# Designing a minibinder against a sigma-70 family factor

The target is a sigma-70 family RNA polymerase sigma factor from Planctomycetota.

Target sequence: MATDEQLLAAYLKGDESALSELVSRYQQELFSFLQRFVNDAAVADDLFQETFVQVFRHAASFDLKRKFRPWLFTIAANRARDYLRLTMRQPTVSLDGGGSSDGEGGTLADRLKSDEPTPLDNAQLGEDARRVREVIDRLSPIYREVLLLSYFNRFAYQEIAEMLHLPIGTVKSRLHGALVAFERLWGQRLEHSEK

Starting binder: MRRETRRERHERLNRERRELFEQVLEDLENNPDPDEEERERRAEMFERVFELQGRVEDYLFEQSEEGEDSPYGRIGKRLLRRLRRLR

The predicted pose of the binder on its target:
């Protein structure tokens, strides 16, 4: 199995099947990260699309001696943070380009209606998975980000420090704060549901 | 000639996540916490959260096994169509 970096190099040489392979490798993990981060499946899909567009537009400038996966998630995290910052201060802006499309009559938003289950919203995941998702959504974005990158996406502390441009001690202390906040919010959820 | 099935890879990644979790707990214990009972309650809660998260990852793995008709496969197909149109 080719490495991510070998696939990216093959893409730069014109092998379009390498593009398809990279998307297939990361579609589940990246979408799940974005959905947990922004808690909106339509927005997560838009950010997923934009993240890969950015990756492939800048592929020629990527240093192939570096690891692809941390770079991919750095771009995704940056875009998710920008989205959250903008929606706190301004109305949501559509990311769909609109207009005519070959062979399709609607926008991507029509296929991702907010009332449709996402992969993480499926009832088969059970009540516990839903509770974890809800507590994650109540964490501050700063805490949420380090929790996701460490626990869910299994980046090492040093990798997270490089991705976020933080001292490693700050990463550790933020993860500690995130876990404490998670525990507190988990307890509050039980009290709230009794009403 | 080493061949790891997708399920074997999934189980290995779950073990690696548990190892990382144990490192996180060990790092937390190395930072002073004046209340040992609170530390013990936190460790218990983190263990339950880790178990719950493991069940979520198992569900996502089973969903990814459904191929290109899965929710993830459909999302990937939309991206590939968009990239082709942007060229």
């Amino acid at each position: 199995m080719a490495t991510d970096e070998q696939l990216l190099a093959a893409y730069l040489k014109g092998d379009e099947s390498a593009l398809s392979e990279l998307v297939s490798r990361y579609q589940q993990e990246l979408f799940s990260f974005l959905q947990r981060f922004v808690n909106d499946a339509a927005v997560a899909d838009d950010l997923f699309q934009e993240t890969f567009v950015q990756v492939f537009r800048h592929a020629a400038s990527f240093d192939l001696k570096r690891k692809f996966r941390p770079w991919l998630f750095t771009i995704a995290a940056n875009r998710a943070r920008d989205y959250l910052r903008l929606t706190m201060r301004q109305p949501t802006v559509s990311l769909d380009g609109g207009g005519s499309s070959d062979g399709e009559g609607g926008t991507l938003a029509d296929r991702l209606k907010s009332d449709e289950p996402t992969p993480l919203d499926n009832a088969q995941l059970g009540e516990d998975a839903r509770r974890v998702r809800e507590v994650i959504d109540r964490l501050s974005p700063i805490y949420r980000e380090v929790l996701l990158l460490s626990y869910f996406n299994r980046f090492a502390y040093q990798e997270i420090a490089e991705m976020l441009h933080l001292p490693i001690g700050t990463v550790k202390s933020r993860l500690h704060g995130a876990l404490v906040a998670f525990e507190r919010l988990w307890g509050q959820r039980l009290e709230h549901s009794e009403k | 000639m080493r061949r790891e099935t997708r399920r074997e890879r999934h189980e290995r990644l779950n073990r690696e996540r548990r190892e990382l979790f144990e490192q996180v707990l060990e790092d937390l214990e190395n930072n002073p916490d004046p209340d040992e009972e609170e530390r013990e309650r936190r460790a218990e809660m983190f263990e339950r959260v880790f178990e719950l998260q493991g069940r979520v990852e198992d569900y996502l793995f089973e969903q990814s096994e459904e191929g290109e008709d899965s929710p993830y496969g459909r999302i990937g197909k939309r991206l590939l169509r968009r990239l082709r149109r942007l060229r």

Nothing here was measured in a lab: every structure and every outcome is a computational prediction.

## Around the target's Gln28 and Leu179

The Ser64→Lys variant is predicted to bind less avidly than the starting design. Ser64, in the loop after binder helix 2, only grazes the target's Gln28. With lysine there, the binder cannot be placed reliably, so the contacts offer no explanation. The starting design remains the current lead.

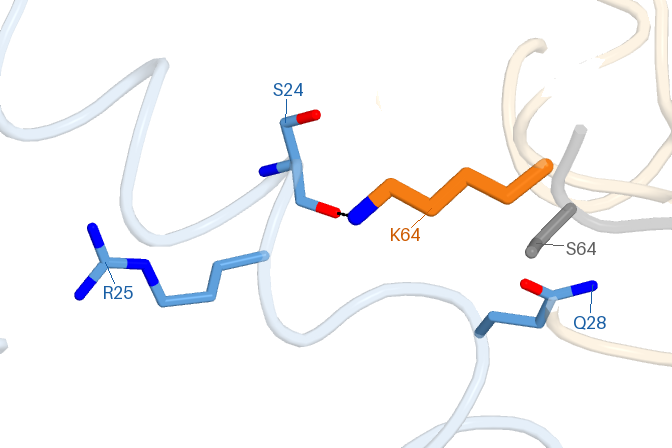
Ser64→Lys near the target's Ser24, Arg25 and Gln28, with the old side chain gray, the new one orange and target residues blue. These views use one predicted model apiece and draw its polar contacts as dashes; some don't hold up in repeat predictions, and the text doesn't count them.

Owing to Tyr72→Phe, the modelled complex strengthens greatly. In helix 3, tyrosine lies against the target's Gln27, Gln28, Phe31 and Pro119 and hydrogen-bonds to Ser32. Phenylalanine keeps Gln27, Gln28 and Pro119. The ring seems to be what matters, and the hydroxyl may cost more to bury than its bond repays. This variant becomes the current lead.

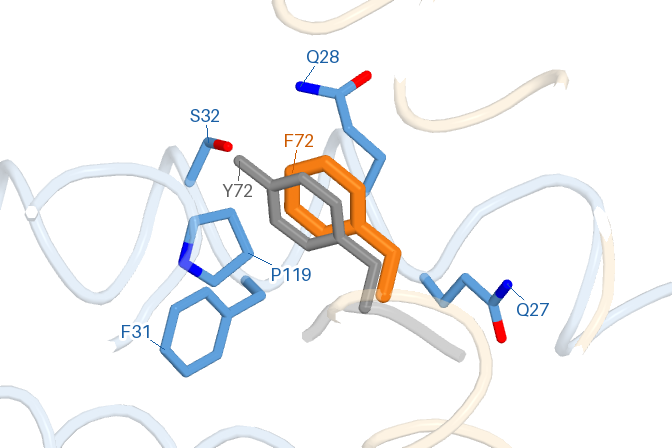
Tyr72→Phe among the target's Gln27, Gln28, Phe31, Ser32 and Pro119.

Provided Phe46→Tyr is present, the binder's hold is expected to loosen. Phe46, in helix 2, rests on the target's Leu179, Phe182 and Glu183, whereas tyrosine keeps only Leu179. A hydroxyl probably suits this largely nonpolar patch poorly, and Phe46 stays.

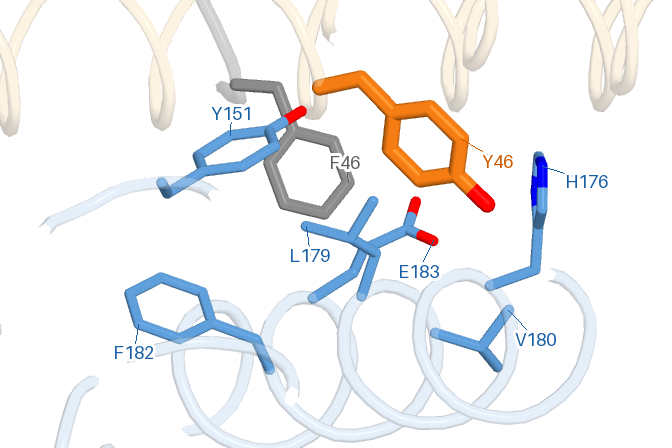
Phe46→Tyr beside the target's Leu179, Phe182 and Glu183.

The predicted effect of Glu65→Asp/Pro71→Phe is stronger binding. Loop position 65 has no lasting target contact with either acid. In helix 3, Pro71 meets only the target's Pro119, while phenylalanine also reaches Phe31, Leu112 and Thr118. That added nonpolar packing is a plausible cause, though neither change is tested alone. Both enter the current lead.

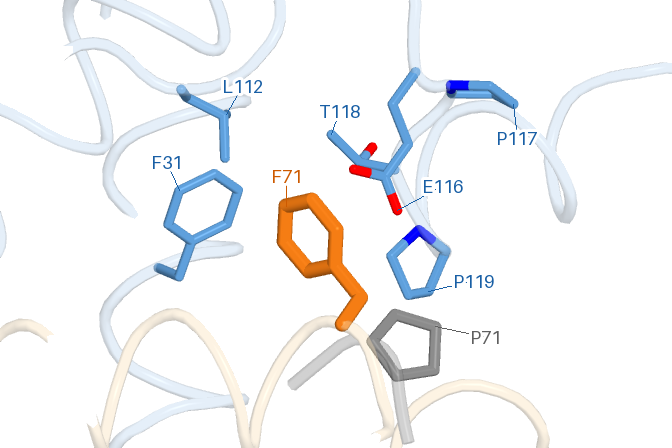
Pro71→Phe with the target's Phe31, Leu112, Thr118 and Pro119.

## Helices 1 and 2, around the target's Arg154 and Tyr151

When you put Arg6→Met/His10→Asp into helix 1, predicted affinity falls sharply. Position 6 gives up only a glancing contact with the target's Met1. His10, however, hydrogen-bonds to the target's Arg154, which aspartate hardly reaches despite its opposite charge. The binder shifts, perhaps because that link is gone, and the pair is dropped.

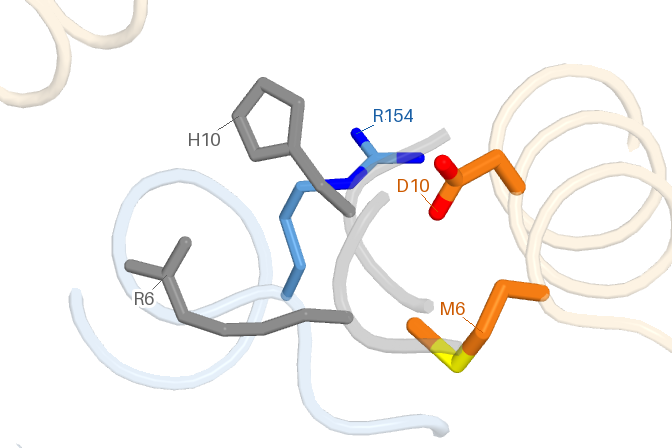
Arg6→Met/His10→Asp and the target's Arg154, with the old binder laid onto the new pose.

With Leu13→Met/Leu60→Tyr, the modelled hold loosens greatly. Both positions keep their target neighbors: Arg154 for position 13 in helix 1, and Gln28, Pro119 and Leu120 for position 60 in helix 2. Some helix 1 hydrogen bonds disappear while another forms, but the contacts do not explain so large a loss. Both leucines stay.

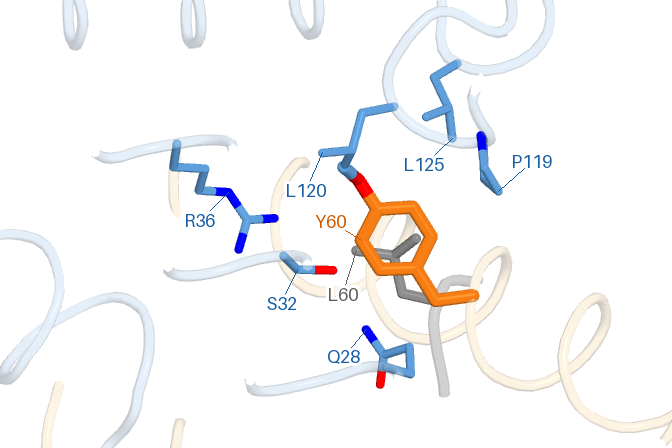
Leu60→Tyr near the target's Gln28, Pro119 and Leu120.

The Asn14→Ala/Gln53→Leu variant is expected to bind more avidly than the current lead. Alanine gives up a hydrogen bond from helix 1 to the target's Arg154. In helix 2, leucine keeps glutamine's contacts with the target's Val132 and Tyr151 and trades Phe152 for Phe182. Such a greasy pocket plausibly prefers a hydrocarbon to an amide. The binder also shifts, and its Arg17 now hydrogen-bonds to the backbone of the target's Phe152, so neither change can take sole credit. This is the new current lead.

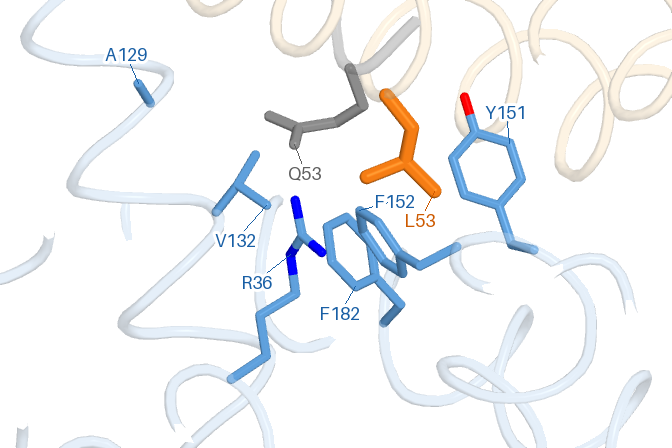
Gln53→Leu among the target's Val132, Tyr151, Phe152 and Phe182.

Owing to Val56→Ala, the predicted complex neither strengthens nor weakens appreciably. Valine, in helix 2, touches the target's Asp128 and Ala129, and alanine touches Ala129 and Val132. The extra bulk appears dispensable, but with nothing gained, Val56 stays.

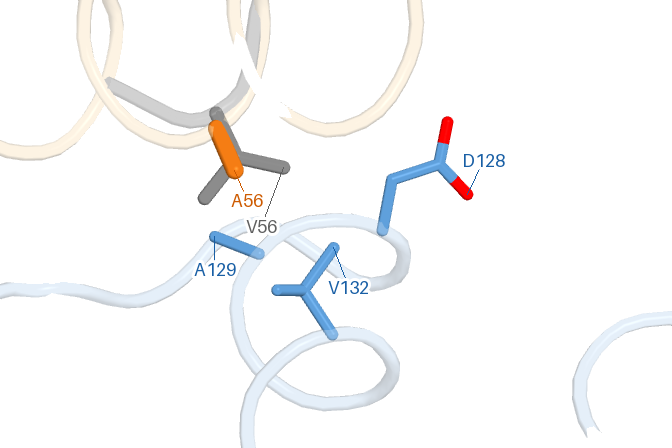
Val56→Ala beside the target's Asp128, Ala129 and Val132.

Provided Met45→Trp/Glu57→Ser is present in helix 2, the hold is expected to loosen markedly. Methionine lies on the target's Val180 and Glu183, while tryptophan leaves Val180, hydrogen-bonds to Glu183 and reaches Trp186 and Leu190. Serine gains a hydrogen bond to the backbone of the target's Tyr151 but loses glutamate's salt bridge to Arg36. The binder shifts. Either the bulky ring or the missing charge could be responsible, and neither change is kept.

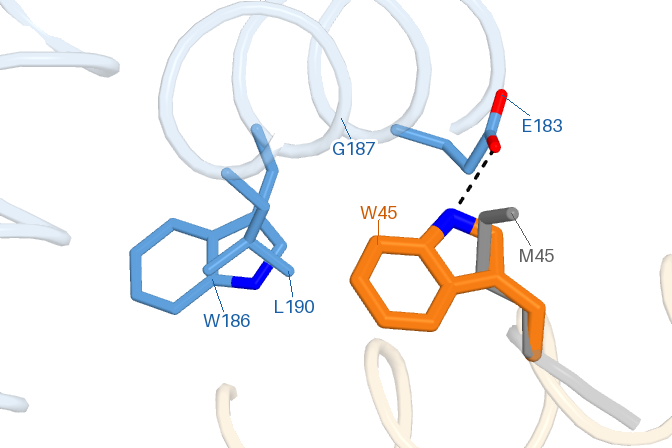
Met45→Trp near the target's Glu183, Trp186 and Leu190, with the old binder laid onto the new pose.

## Along helices 2 and 3

The computed effect of Gly73→Gln is that binding gets neither stronger nor weaker. Both residues merely brush the target's Gln27 from helix 3, suggesting that this position lies at the rim of the interface. The current lead keeps glycine.

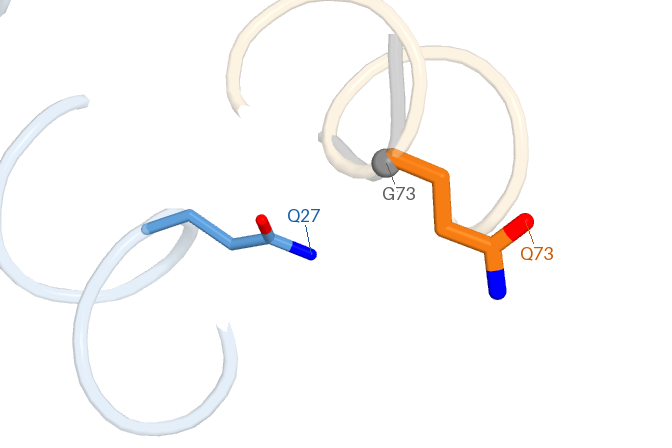
Gly73→Gln next to the target's Gln27.

When you put Val49→Ala/Leu53→Ile into helix 2, computed affinity drops steeply. Alanine still meets the target's Phe182 but loses Glu183. Isoleucine leaves the target's Val132, Tyr151 and Phe182 and touches only Phe152. The binder shifts, and its Asp27 loses a salt bridge to the target's Lys172. Isoleucine is as hydrophobic as leucine but branches nearer the backbone, so shape may matter here, although the smaller residue at 49 could also be to blame. The pair is discarded.

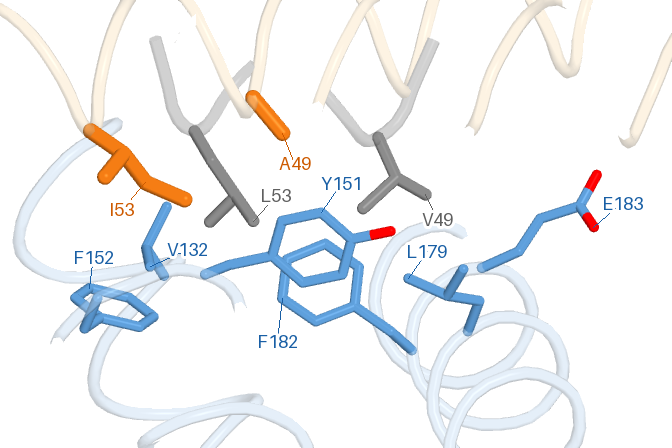
Val49→Ala/Leu53→Ile with the target's Val132, Tyr151, Phe152, Phe182 and Glu183.

With Gly76→His, the predicted hold is essentially unchanged. Glycine, in helix 3, skims the target's Val23 and Gln27. Histidine hydrogen-bonds to Ser20 and Gln27 and lies against Ser20, Val23 and Ser24, but the binder's Leu80 loses Val23. The gains may simply be offset, and Gly76 stays.

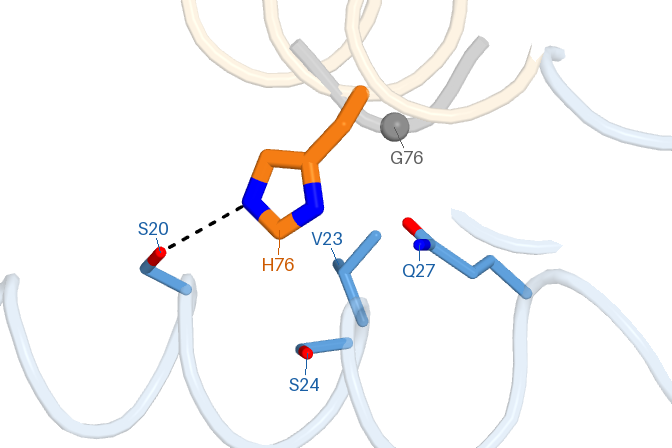
Gly76→His among the target's Ser20, Val23, Ser24 and Gln27.

The Asp69→Asn/Leu79→Tyr variant is predicted to bind less avidly than the current lead. Both sites are in helix 3, and position 69 only grazes the target's Gln28 either way. Leu79 nestles among the target's Val23, Phe48, Gln49 and Phe52. Tyrosine loses Phe48, reaches Val53 and hydrogen-bonds to the backbone of Phe52 and Val53, while the binder's Arg82 and Leu83 lose Val53. The larger ring may crowd out its neighbors. Neither change is kept.

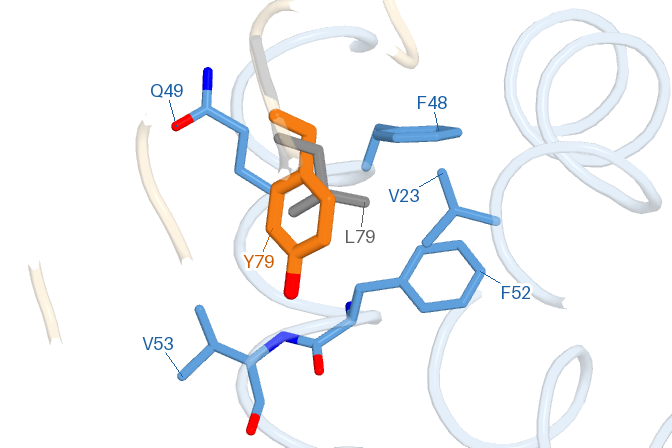
Leu79→Tyr with the target's Val23, Phe48, Gln49, Phe52 and Val53.

Owing to Met45→Val/Glu68→Gly, the modelled complex stays about as stable as before. In helix 2, valine keeps the target's Glu183 and gives up Val180. In helix 3, position 68 exchanges faint contacts with the target's Gln28 and Arg111 for one with Pro119. Neither original side chain seems essential, and the current lead stands.

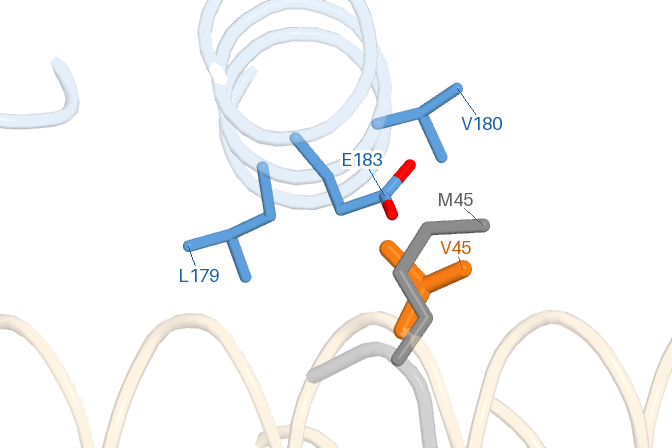
Met45→Val near the target's Leu179, Val180 and Glu183.

## Helix 1 and the far end of helix 3

Provided Leu13→Glu/Gly73→Ser is present, the binder's grip is expected to stay about the same. In the current lead, Leu13 no longer has a steady target contact, and glutamate adds a salt bridge to the target's Arg154. Serine, like glycine, just brushes the target's Gln27. Exposed salt bridges often yield little because water competes for both charges, which may apply here. The pair is not adopted.

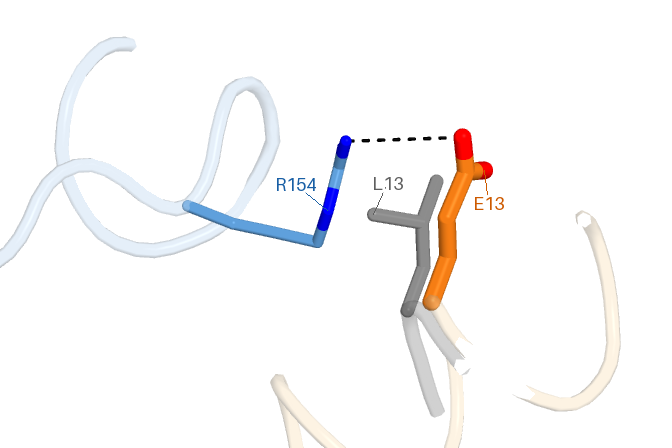
Leu13→Glu beside the target's Arg154.

The predicted effect of Arg17→Pro/Leu86→Ala is much weaker binding. Arg17, in helix 1, lies on the target's Tyr151 and hydrogen-bonds to the backbone of Tyr151 and Phe152. Leu86, at the end of helix 3, touches the target's Val53. Neither replacement keeps a steady contact, and the binder adopts a different pose. Proline may also distort helix 1, though its effect cannot be separated from alanine's. Both changes are dropped.

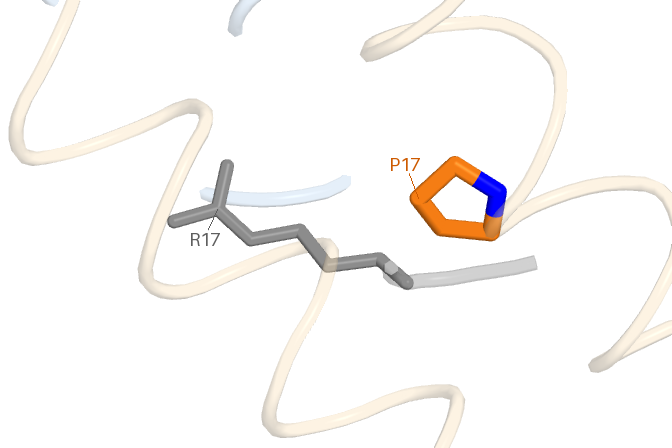
Arg17→Pro with the old binder laid onto the new pose and no target residue close enough to draw.

## The whole interface

The best design carries Asn14→Ala/Gln53→Leu/Glu65→Asp/Pro71→Phe/Tyr72→Phe. It is predicted to bind far better than the starting design, with a confidently modelled interface.

Final binder: MRRETRRERHERLARERRELFEQVLEDLENNPDPDEEERERRAEMFERVFELLGRVEDYLFEQSDEGEDSFFGRIGKRLLRRLRRLR

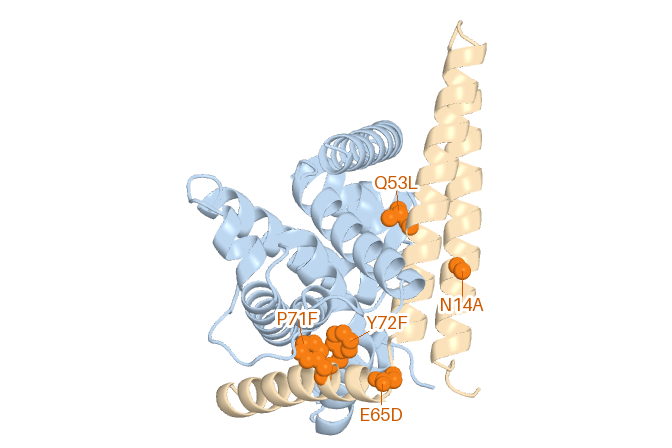
The final complex, with the target pale blue, the binder pale orange and side chains that differ from the start as orange spheres.

The predictions favor well-fitted nonpolar side chains on two patches. In helix 3, they favor phenylalanines at 71 and 72, against the target's Phe31, and leucine at 79, by the target's Phe48 and Phe52. In helix 2, they favor Phe46 on the target's Leu179, with Val49 and Leu53 toward Phe182. Support is clearest at 46 and 72, where single changes show phenylalanine outperforming tyrosine.

They also favor keeping the binder's Arg17, bonded to the target's backbone, and Glu57, paired with the target's Arg36, although both are tested only alongside other changes. Positions 56, 68, 73 and 76 tolerate the substitutions tried, and new polar contacts at 13 or 76 bring no clear gain.

The predictions argue against lysine at 64 and, less directly, against proline at 17, aspartate at 10, tryptophan at 45, isoleucine at 53 and tyrosine at 60 or 79.